Design review of an antibody Fv against regulator of ribonuclease activity B

A phenylalanine set among the glutamates of a helix marks this acidic site on regulator of ribonuclease activity B from Pseudoalteromonas atlantica.

Target: MSTEEQAEWFEFNQETVEALIEDGSDSTKPHTIEYHFAGDDFDVLEKAAVDAFKAGFEVGDAEELMLDDGGTIFCFDAVVERLLDVDLINADTVKLLAIAQKQNVQFDGWGTYFIES

Starting Fv: VH: QVQLVQSGAEVKKPGSSVKVSCKASGGSSKKATLNWVRQAPGQGLEWMGGIRLRIGITNYAQKFQGRVTITADKSTSTAYMELSSLRSEDTAVYYCARRRRTRHFGSIAFDVWGQGTTVTVSS VL: QSVLTQPPSASGTPGQRVTISCSGSSSNIEELSINWYQQLPGTAPKLLIYDNNIRPSGVPDRFSGSKSGTSASLAISGLQSEDEADYYCAAFGYGFTTYVFGGGIKLTVL

A model of the two together, with the target as the first chain:
Amino acid sequence: MSTEEQAEWFEFNQETVEALIEDGSDSTKPHTIEYHFAGDDFDVLEKAAVDAFKAGFEVGDAEELMLDDGGTIFCFDAVVERLLDVDLINADTVKLLAIAQKQNVQFDGWGTYFIES
Amino acid sequence: QVQLVQSGAEVKKPGSSVKVSCKASGGSSKKATLNWVRQAPGQGLEWMGGIRLRIGITNYAQKFQGRVTITADKSTSTAYMELSSLRSEDTAVYYCARRRRTRHFGSIAFDVWGQGTTVTVSS
Amino acid sequence: QSVLTQPPSASGTPGQRVTISCSGSSSNIEELSINWYQQLPGTAPKLLIYDNNIRPSGVPDRFSGSKSGTSASLAISGLQSEDEADYYCAAFGYGFTTYVFGGGIKLTVL
């Protein structure tokens, strides 16, 4: 995992947290953060899911999706409760990028639910 | 701030294909999810499909399955929509739009829109 | 497959409050996250409301959304002449396989 790739994700995380706060999501309340993983081999992706679970994340079942070249890919989410705080999300991102690199799968950002104050 | 800039207007004959581009710039544009929505003259909005730029995961409206192909050039943060076997009914403005980030599955809104590309299909 | 139905037009005068509706035809829209778009003449659509009632930063607070049972509503208070536009509701449809727009409603001011 390159230093440049990590910096790009930190920029994404900052932008995403700022957008939610600007829309009025309550950053003082826990948000359900869903981190996205993708890989072209189901058994390899399952190993990444086990690593995420051991690192303290809840993990869902893999889904099969279609790529722009006509091929398929598998995806799962690693889920955790966090305050909407860029430092906490960056710390998670460092762990999850390391898992993605170890298992040769892709980390693909995150999403969350808006929390009204 | 993400901006979406689309390719210029096209005039096409029935039976041909058109390929419209949409370049995302600013912010974390490489990680955007882009969608295509069209609007025939005097008509409403119609979703065609979308693509996650970084990974290439696609989804298509059933109506367009088999006629539309959405692809991406990840290095330039550009999506392409190609519509084949054109008919006069395909005359429309074609928009690209970014899916708002930070939403869970099942919550999809388009918060940034391109300027639109007019495609006219006539003999 | 979900269909979102909107009346074709509505009107109001400056300063009034108007409500624009959106209803489901074959599924309970209570399970859907309803979005609202404004389209000014000759322009691309603009997101006004997402997830039923959340207003993005930069949208005036006189726009509000709500959802109850089989219908969703966009309310515009303090109506202004620049609010004359087409308004679309939209949702990711039942089964989460397609995005659906309502037919749109043309709002005329005065």

All structures and shifts in binding were computed, and none was checked by experiment. Binder residues carry H: or L: for the heavy or light chain, target residues have no prefix, and numbering is sequential along each chain. Each mutant was compared with the parent sequence, the best design up to that point, and changes were kept only where stated.

1. H:R52K changed a CDR-H2 arginine that formed a salt bridge with Asp108. This mutant was predicted to be a far weaker binder than the parent sequence. It could not be placed reliably on the target. Since the charge was preserved, arginine's reach or hydrogen-bonding geometry probably mattered.

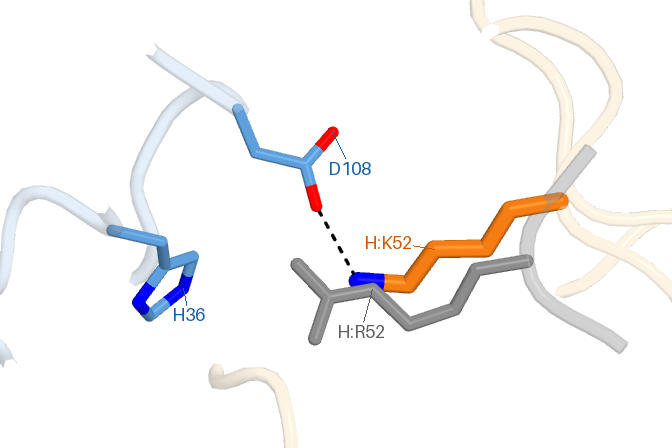
H:R52K is shown near His36 and Asp108, with the old side chain gray, the new one orange and target residues blue. In every panel, a dashed line is a polar contact in that particular model; only those that persist from model to model count as bonds in the text.

2. H:S28M replaced a CDR-H1 serine that lay against Phe12 and hydrogen-bonded to its backbone and to Glu15. The modelled interaction suffered badly. No dependable complex emerged, perhaps because methionine was longer and lacked the hydroxyl.

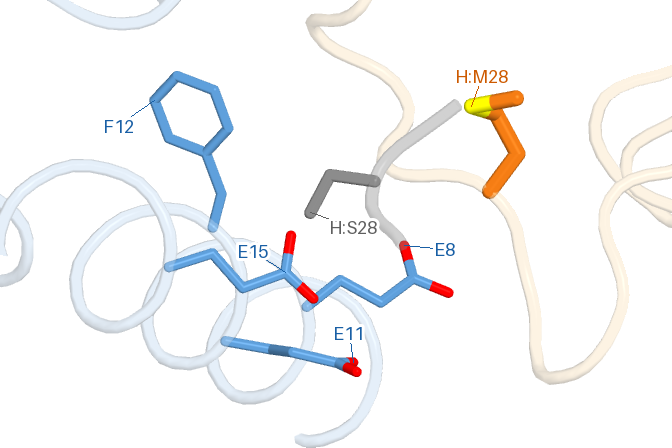
H:S28M is shown with Glu8, Glu11, Phe12 and Glu15.

3. H:S28W, H:R54Y and H:R101K altered that serine and two arginines. In CDR-H2, H:Arg54 had paired with Glu5 and Asp108, touched Trp9 and hydrogen-bonded to the Phe107 backbone; in CDR-H3, H:Arg101 had touched Phe12 and paired with Glu15. The changes left the predicted hold far looser. No trustworthy structure was available to apportion the blame.

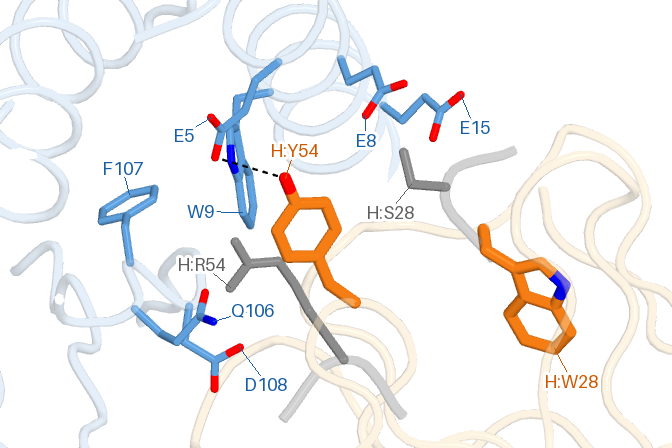
H:R54Y and H:S28W are shown with Glu5, Trp9, Glu15 and Asp108.

4. H:R101P put proline in place of the arginine beside Phe12 and Glu15. Binding was predicted to persist essentially unchanged. Proline kept the Phe12 contact and H:Arg103 settled against Trp110 and Gly111, so the Glu15 salt bridge appeared dispensable.

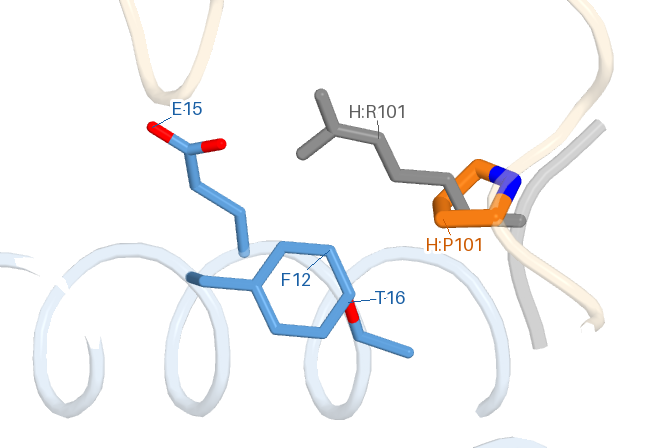
H:R101P is shown with Phe12, Glu15 and Thr16.

5. H:K31L, H:R54L and H:H104L placed a leucine in each heavy-chain CDR. H:Lys31 had paired with Glu8 and rested on Trp9 and Phe12, H:Arg54 had bridged Glu5 and Asp108, and H:His104 had touched Tyr113. Computed binding strength was lower than for the parent sequence. H:Leu31 and H:Leu54 kept their aromatic neighbours, while H:Leu104 moved to Glu34 and His36. The lost salt bridges were a plausible cost.

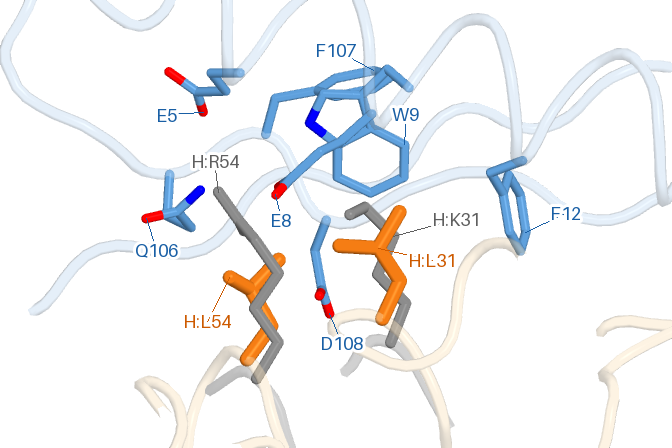
H:R54L and H:K31L are shown with Glu5, Glu8, Trp9, Phe12 and Asp108.

6. H:K31L and H:R103L replaced the lysine at Glu8 and a CDR-H3 arginine that only grazed Leu20 and the stretch from Gly111 to Phe114. They yielded a binder predicted to be about equivalent to the parent sequence. H:Leu31 stayed on Trp9 and Phe12, suggesting that packing could suffice there without charge, and H:Leu103 remained peripheral.

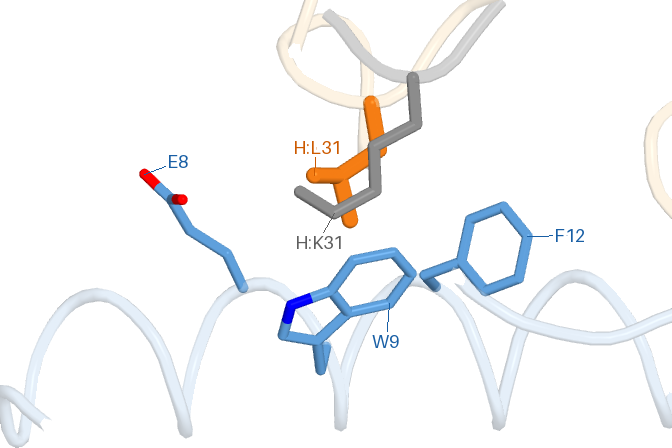
H:K31L is shown with Glu8, Trp9 and Phe12.

7. H:I51K, H:R54I and H:T102H changed a CDR-H2 isoleucine against Asp68, the arginine bridging Glu5 and Asp108, and a CDR-H3 threonine that touched Thr16 and Leu20 and shared a backbone hydrogen bond with Thr112. The mutant was predicted to be a much weaker binder. Its placement was uncertain, though lost salt bridges or crowding by histidine could have contributed.

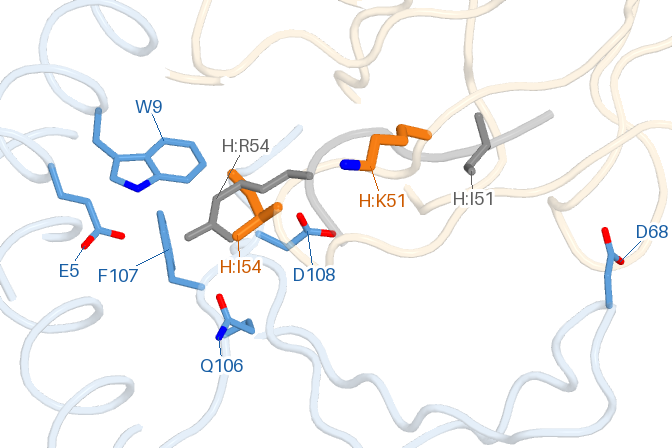
H:R54I and H:I51K are shown with Glu5, Trp9, Asp68 and Asp108.

8. H:K31L, H:I57V and H:H104P altered the lysine at Glu8, a CDR-H2 isoleucine against Leu65 and Ile73, and the histidine on Tyr113. The computed interaction suffered. H:Leu31 kept its packing, valine traded Leu65 for Leu67, proline moved to His36, and H:Arg54 lost its bonds to Phe107 and Asp108. Given mutant 6, valine or proline seemed the likelier cause.

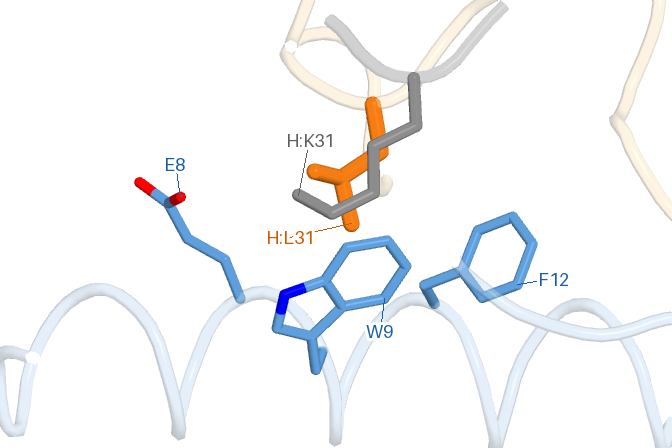
H:K31L is shown beside Glu8, Trp9 and Phe12.

9. H:R52K, H:R54I and H:R100K replaced the arginines at Asp108 and a CDR-H3 arginine paired with Asp23. They left the modelled hold far looser, with no credible arrangement on the target. H:R52K had done as much alone, so little could be inferred about the others.

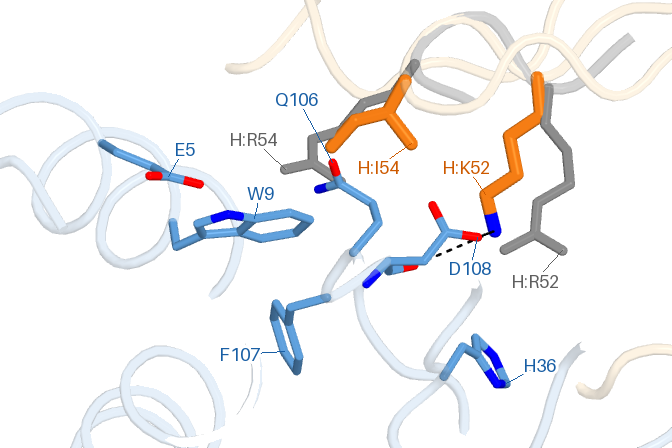
H:R54I and H:R52K are shown with Glu5, Trp9, His36 and Asp108.

10. H:R52A and H:R103Y changed a partner of Asp108 and the peripheral arginine near Thr112. Predicted binding deteriorated. Alanine made no lasting contact, tyrosine lay against His36 and hydrogen-bonded to Asp108, and H:Arg54 lost its Glu5 salt bridge. A neutral hydrogen bond apparently could not replace the charge pairing.

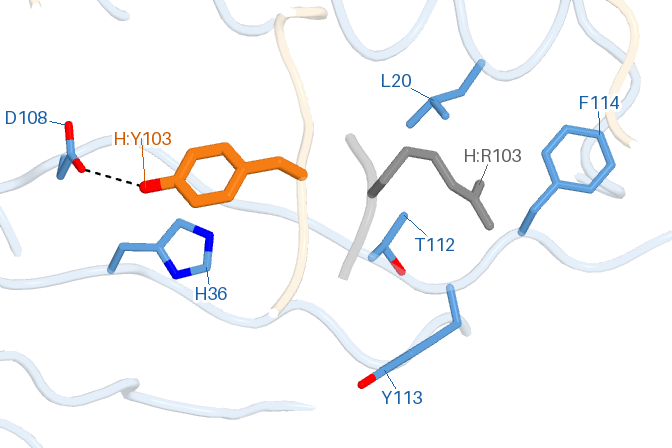
H:R103Y is shown with His36, Asp108 and Thr112.

11. L:P56K replaced a CDR-L2 proline that only brushed Asp23. Modelled binding strength was lower than for the parent sequence. Lysine formed a salt bridge with Asp23, but the Fv shifted and H:Ile51 and H:Gly56 lost their contacts with Asp68. The local gain probably cost more elsewhere.

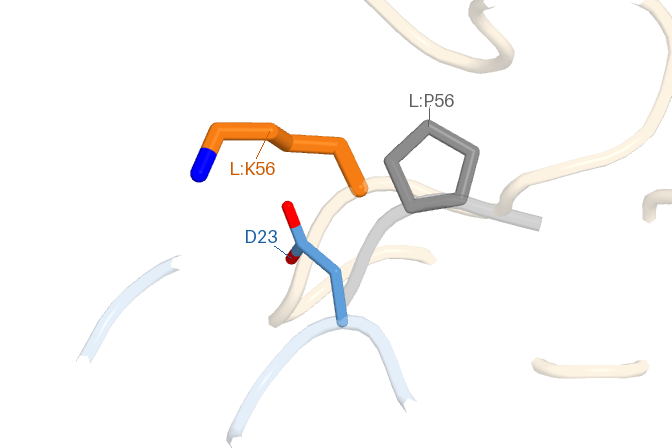
L:P56K is shown with Asp23.

12. H:S28N and H:R103L changed the serine at Phe12 and Glu15 and the arginine near Thr112. They yielded a tighter predicted binder, which became the parent sequence. Asparagine still touched Phe12 and hydrogen-bonded to Glu15, while leucine stayed marginal. H:Thr102 reached Trp110 and H:His104 gained a backbone bond to Thr112, suggesting a better-seated CDR-H3, though neither change was tested alone.

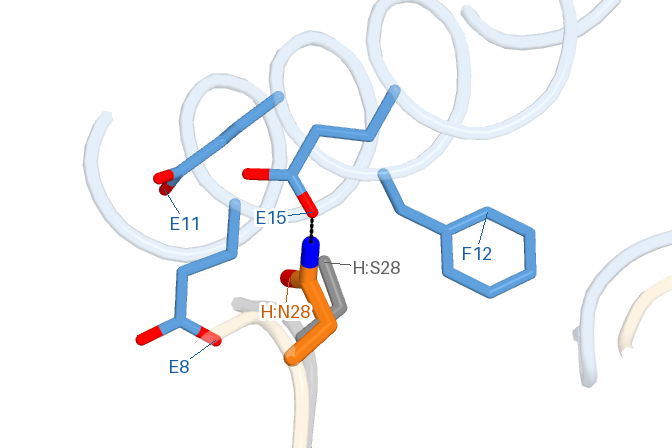
H:S28N is shown with Glu8, Glu11, Phe12 and Glu15.

13. H:K31L, H:I55L and H:R101P altered the lysine at Glu8, Trp9 and Phe12, a CDR-H2 isoleucine against Gln106 and Asp108, and an arginine that now touched only Phe12. The predicted interaction benefited greatly, and all three were carried forward. The leucines preserved the earlier packing, proline met Phe12 and Thr16, and H:Arg54 gained a hydrogen bond to Gln106. Nonpolar cover for the aromatics and a stiffer loop may have helped, but these modest differences did not explain so large a gain.

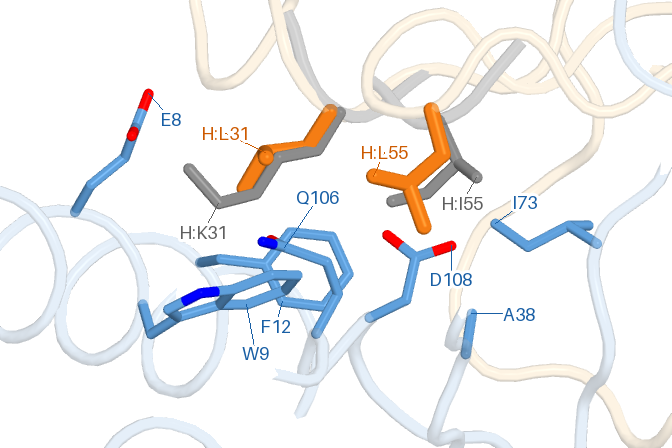
H:I55L and H:K31L are shown with Trp9, Phe12, Gln106 and Asp108.

14. H:T102G removed a side chain that now lay against Phe12, Thr16 and Trp110. Binding was predicted to improve, and the change joined the parent sequence. Glycine retained only the backbone bond to Thr112. No new contact explained the gain; glycine may have relieved crowding or backbone strain.

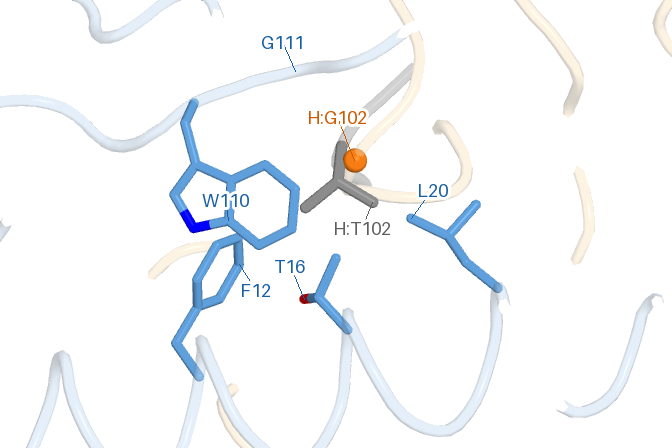
H:T102G is shown with Phe12, Thr16 and Trp110.

15. H:R54L and H:R100P replaced the arginine bridging Glu5 and Asp108 and the one paired with Asp23. Computed binding strength fell far below that of the parent sequence. Leucine merely rested on Trp9 and Asp108, and proline had no stable partner. Leaving those acids with fewer countercharges was the likely penalty.

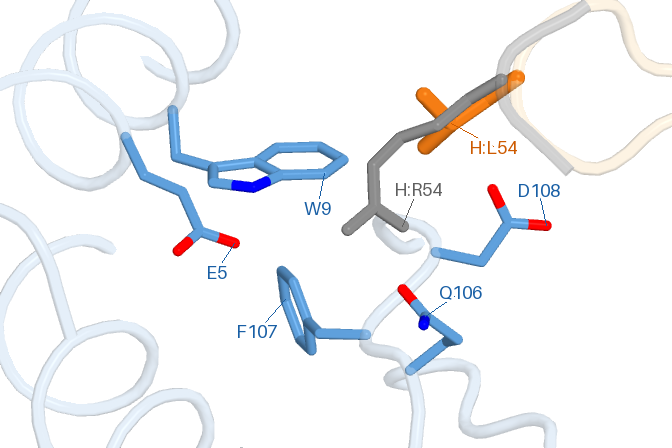
H:R54L is shown with Glu5, Trp9, Gln106, Phe107 and Asp108.

16. H:N28I and H:G102L changed the asparagine hydrogen-bonded to Glu15 and the Glu11 backbone, and the glycine bonded to Thr112. They yielded a far looser predicted binder. Isoleucine disengaged, leucine touched Leu20 without the Thr112 bond, and the Fv shifted, taking H:Leu31 off Trp9 and Phe12. Nonpolar bulk at either position may have displaced it.

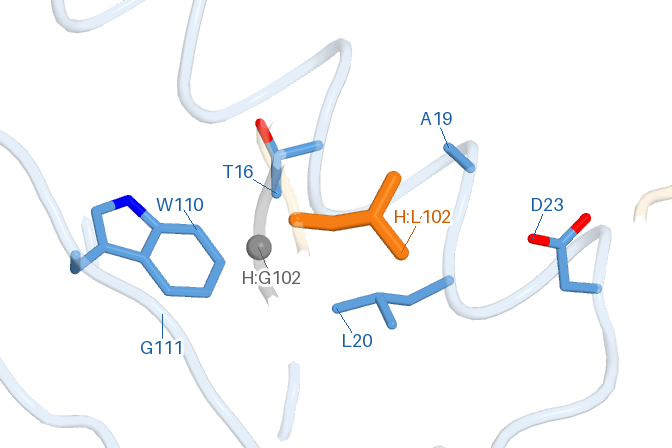
H:G102L is shown with Thr16, Leu20 and Trp110.

17. H:G56H, H:I57M and H:T58D rewrote a CDR-H2 stretch in which glycine and threonine made backbone bonds to Asp68 and Met66, respectively, and isoleucine touched Leu65 and Ile73. The mutant was predicted to be a weaker binder. Histidine lay along Leu65 to Leu67 and bonded to the Met66 backbone, methionine kept only Ile73, aspartate disengaged, and H:Arg52 lost its salt bridge. Broken backbone pairing and repulsion from Asp68 were plausible causes.

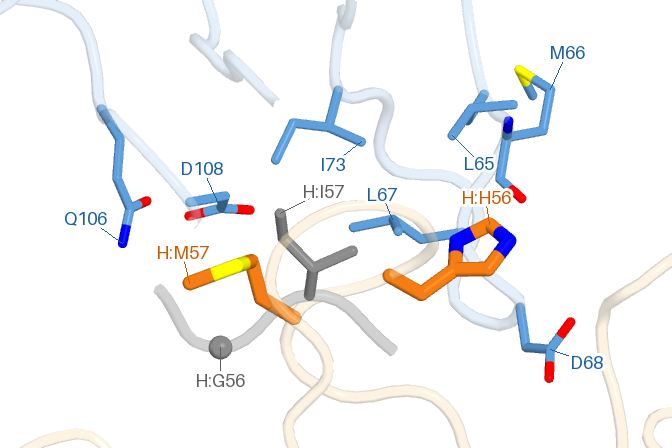
H:I57M and H:G56H are shown with Leu65, Met66, Leu67, Asp68 and Ile73.

18. H:L31Y, L:Y50R and L:I54L changed the leucine on Trp9 and Phe12, a framework tyrosine hydrogen-bonded to Asp23, and a CDR-L2 isoleucine against Phe114 and Glu116. They left the predicted hold far looser. H:Tyr31 added a hydrogen bond to Glu8, L:Arg50 paired with Asp23, and L:Leu54 kept its neighbours. Bonds from H:Asn28 to Glu15 and L:Asn53 to Glu116 disappeared, which hardly accounted for so large a loss.

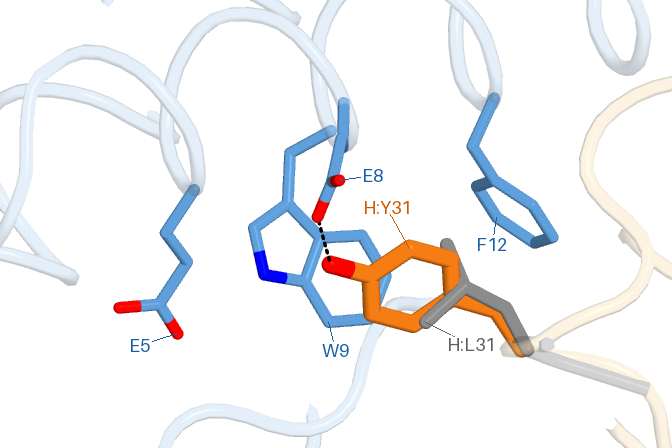
H:L31Y is shown with Glu5, Glu8, Trp9 and Phe12.

The best design was mutant 14, predicted to bind far better than the starting Fv. It carried H:S28N, H:K31L, H:I55L, H:R101P, H:T102G and H:R103L.

Final Fv: VH: QVQLVQSGAEVKKPGSSVKVSCKASGGNSKLATLNWVRQAPGQGLEWMGGIRLRLGITNYAQKFQGRVTITADKSTSTAYMELSSLRSEDTAVYYCARRRPGLHFGSIAFDVWGQGTTVTVSS VL: QSVLTQPPSASGTPGQRVTISCSGSSSNIEELSINWYQQLPGTAPKLLIYDNNIRPSGVPDRFSGSKSGTSASLAISGLQSEDEADYYCAAFGYGFTTYVFGGGIKLTVL

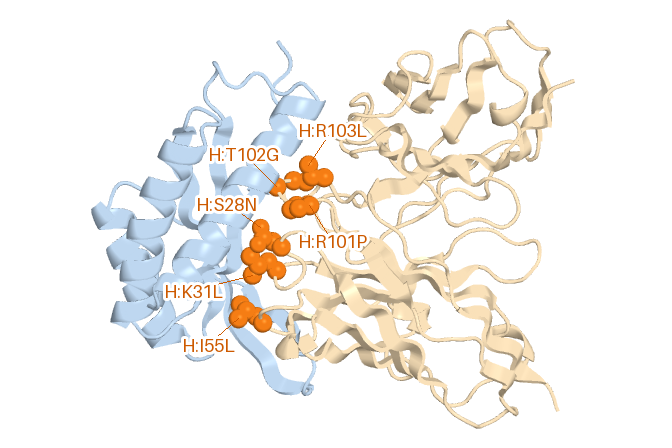
The final complex is shown with the target pale blue, the binder pale orange and side chains that differ from the start as orange spheres.

The predictions favored arginines facing the target's acids: H:Arg52 at Asp108, H:Arg54 at Glu5 and Asp108, and H:Arg100 at Asp23. Even lysine fell short at H:52, and every mutant lacking either of the others lost ground, though always alongside further changes. Around Trp9 and Phe12, the favored combination was nonpolar H:Leu31 and H:Pro101 with a small hydrogen-bonding residue at H:28. Elsewhere it included H:Leu55 against Gln106 and Asp108, H:Ile57 against Leu65 and Ile73, and backbone pairing from H:Gly56, H:Thr58 and H:Gly102 to Asp68, Met66 and Thr112. The predictions argued against large nonpolar residues at H:28, bulk at H:102, disruption of the CDR-H2 backbone pairing, and extra light-chain charges near Asp23, where new salt bridges came with weaker modelled binding.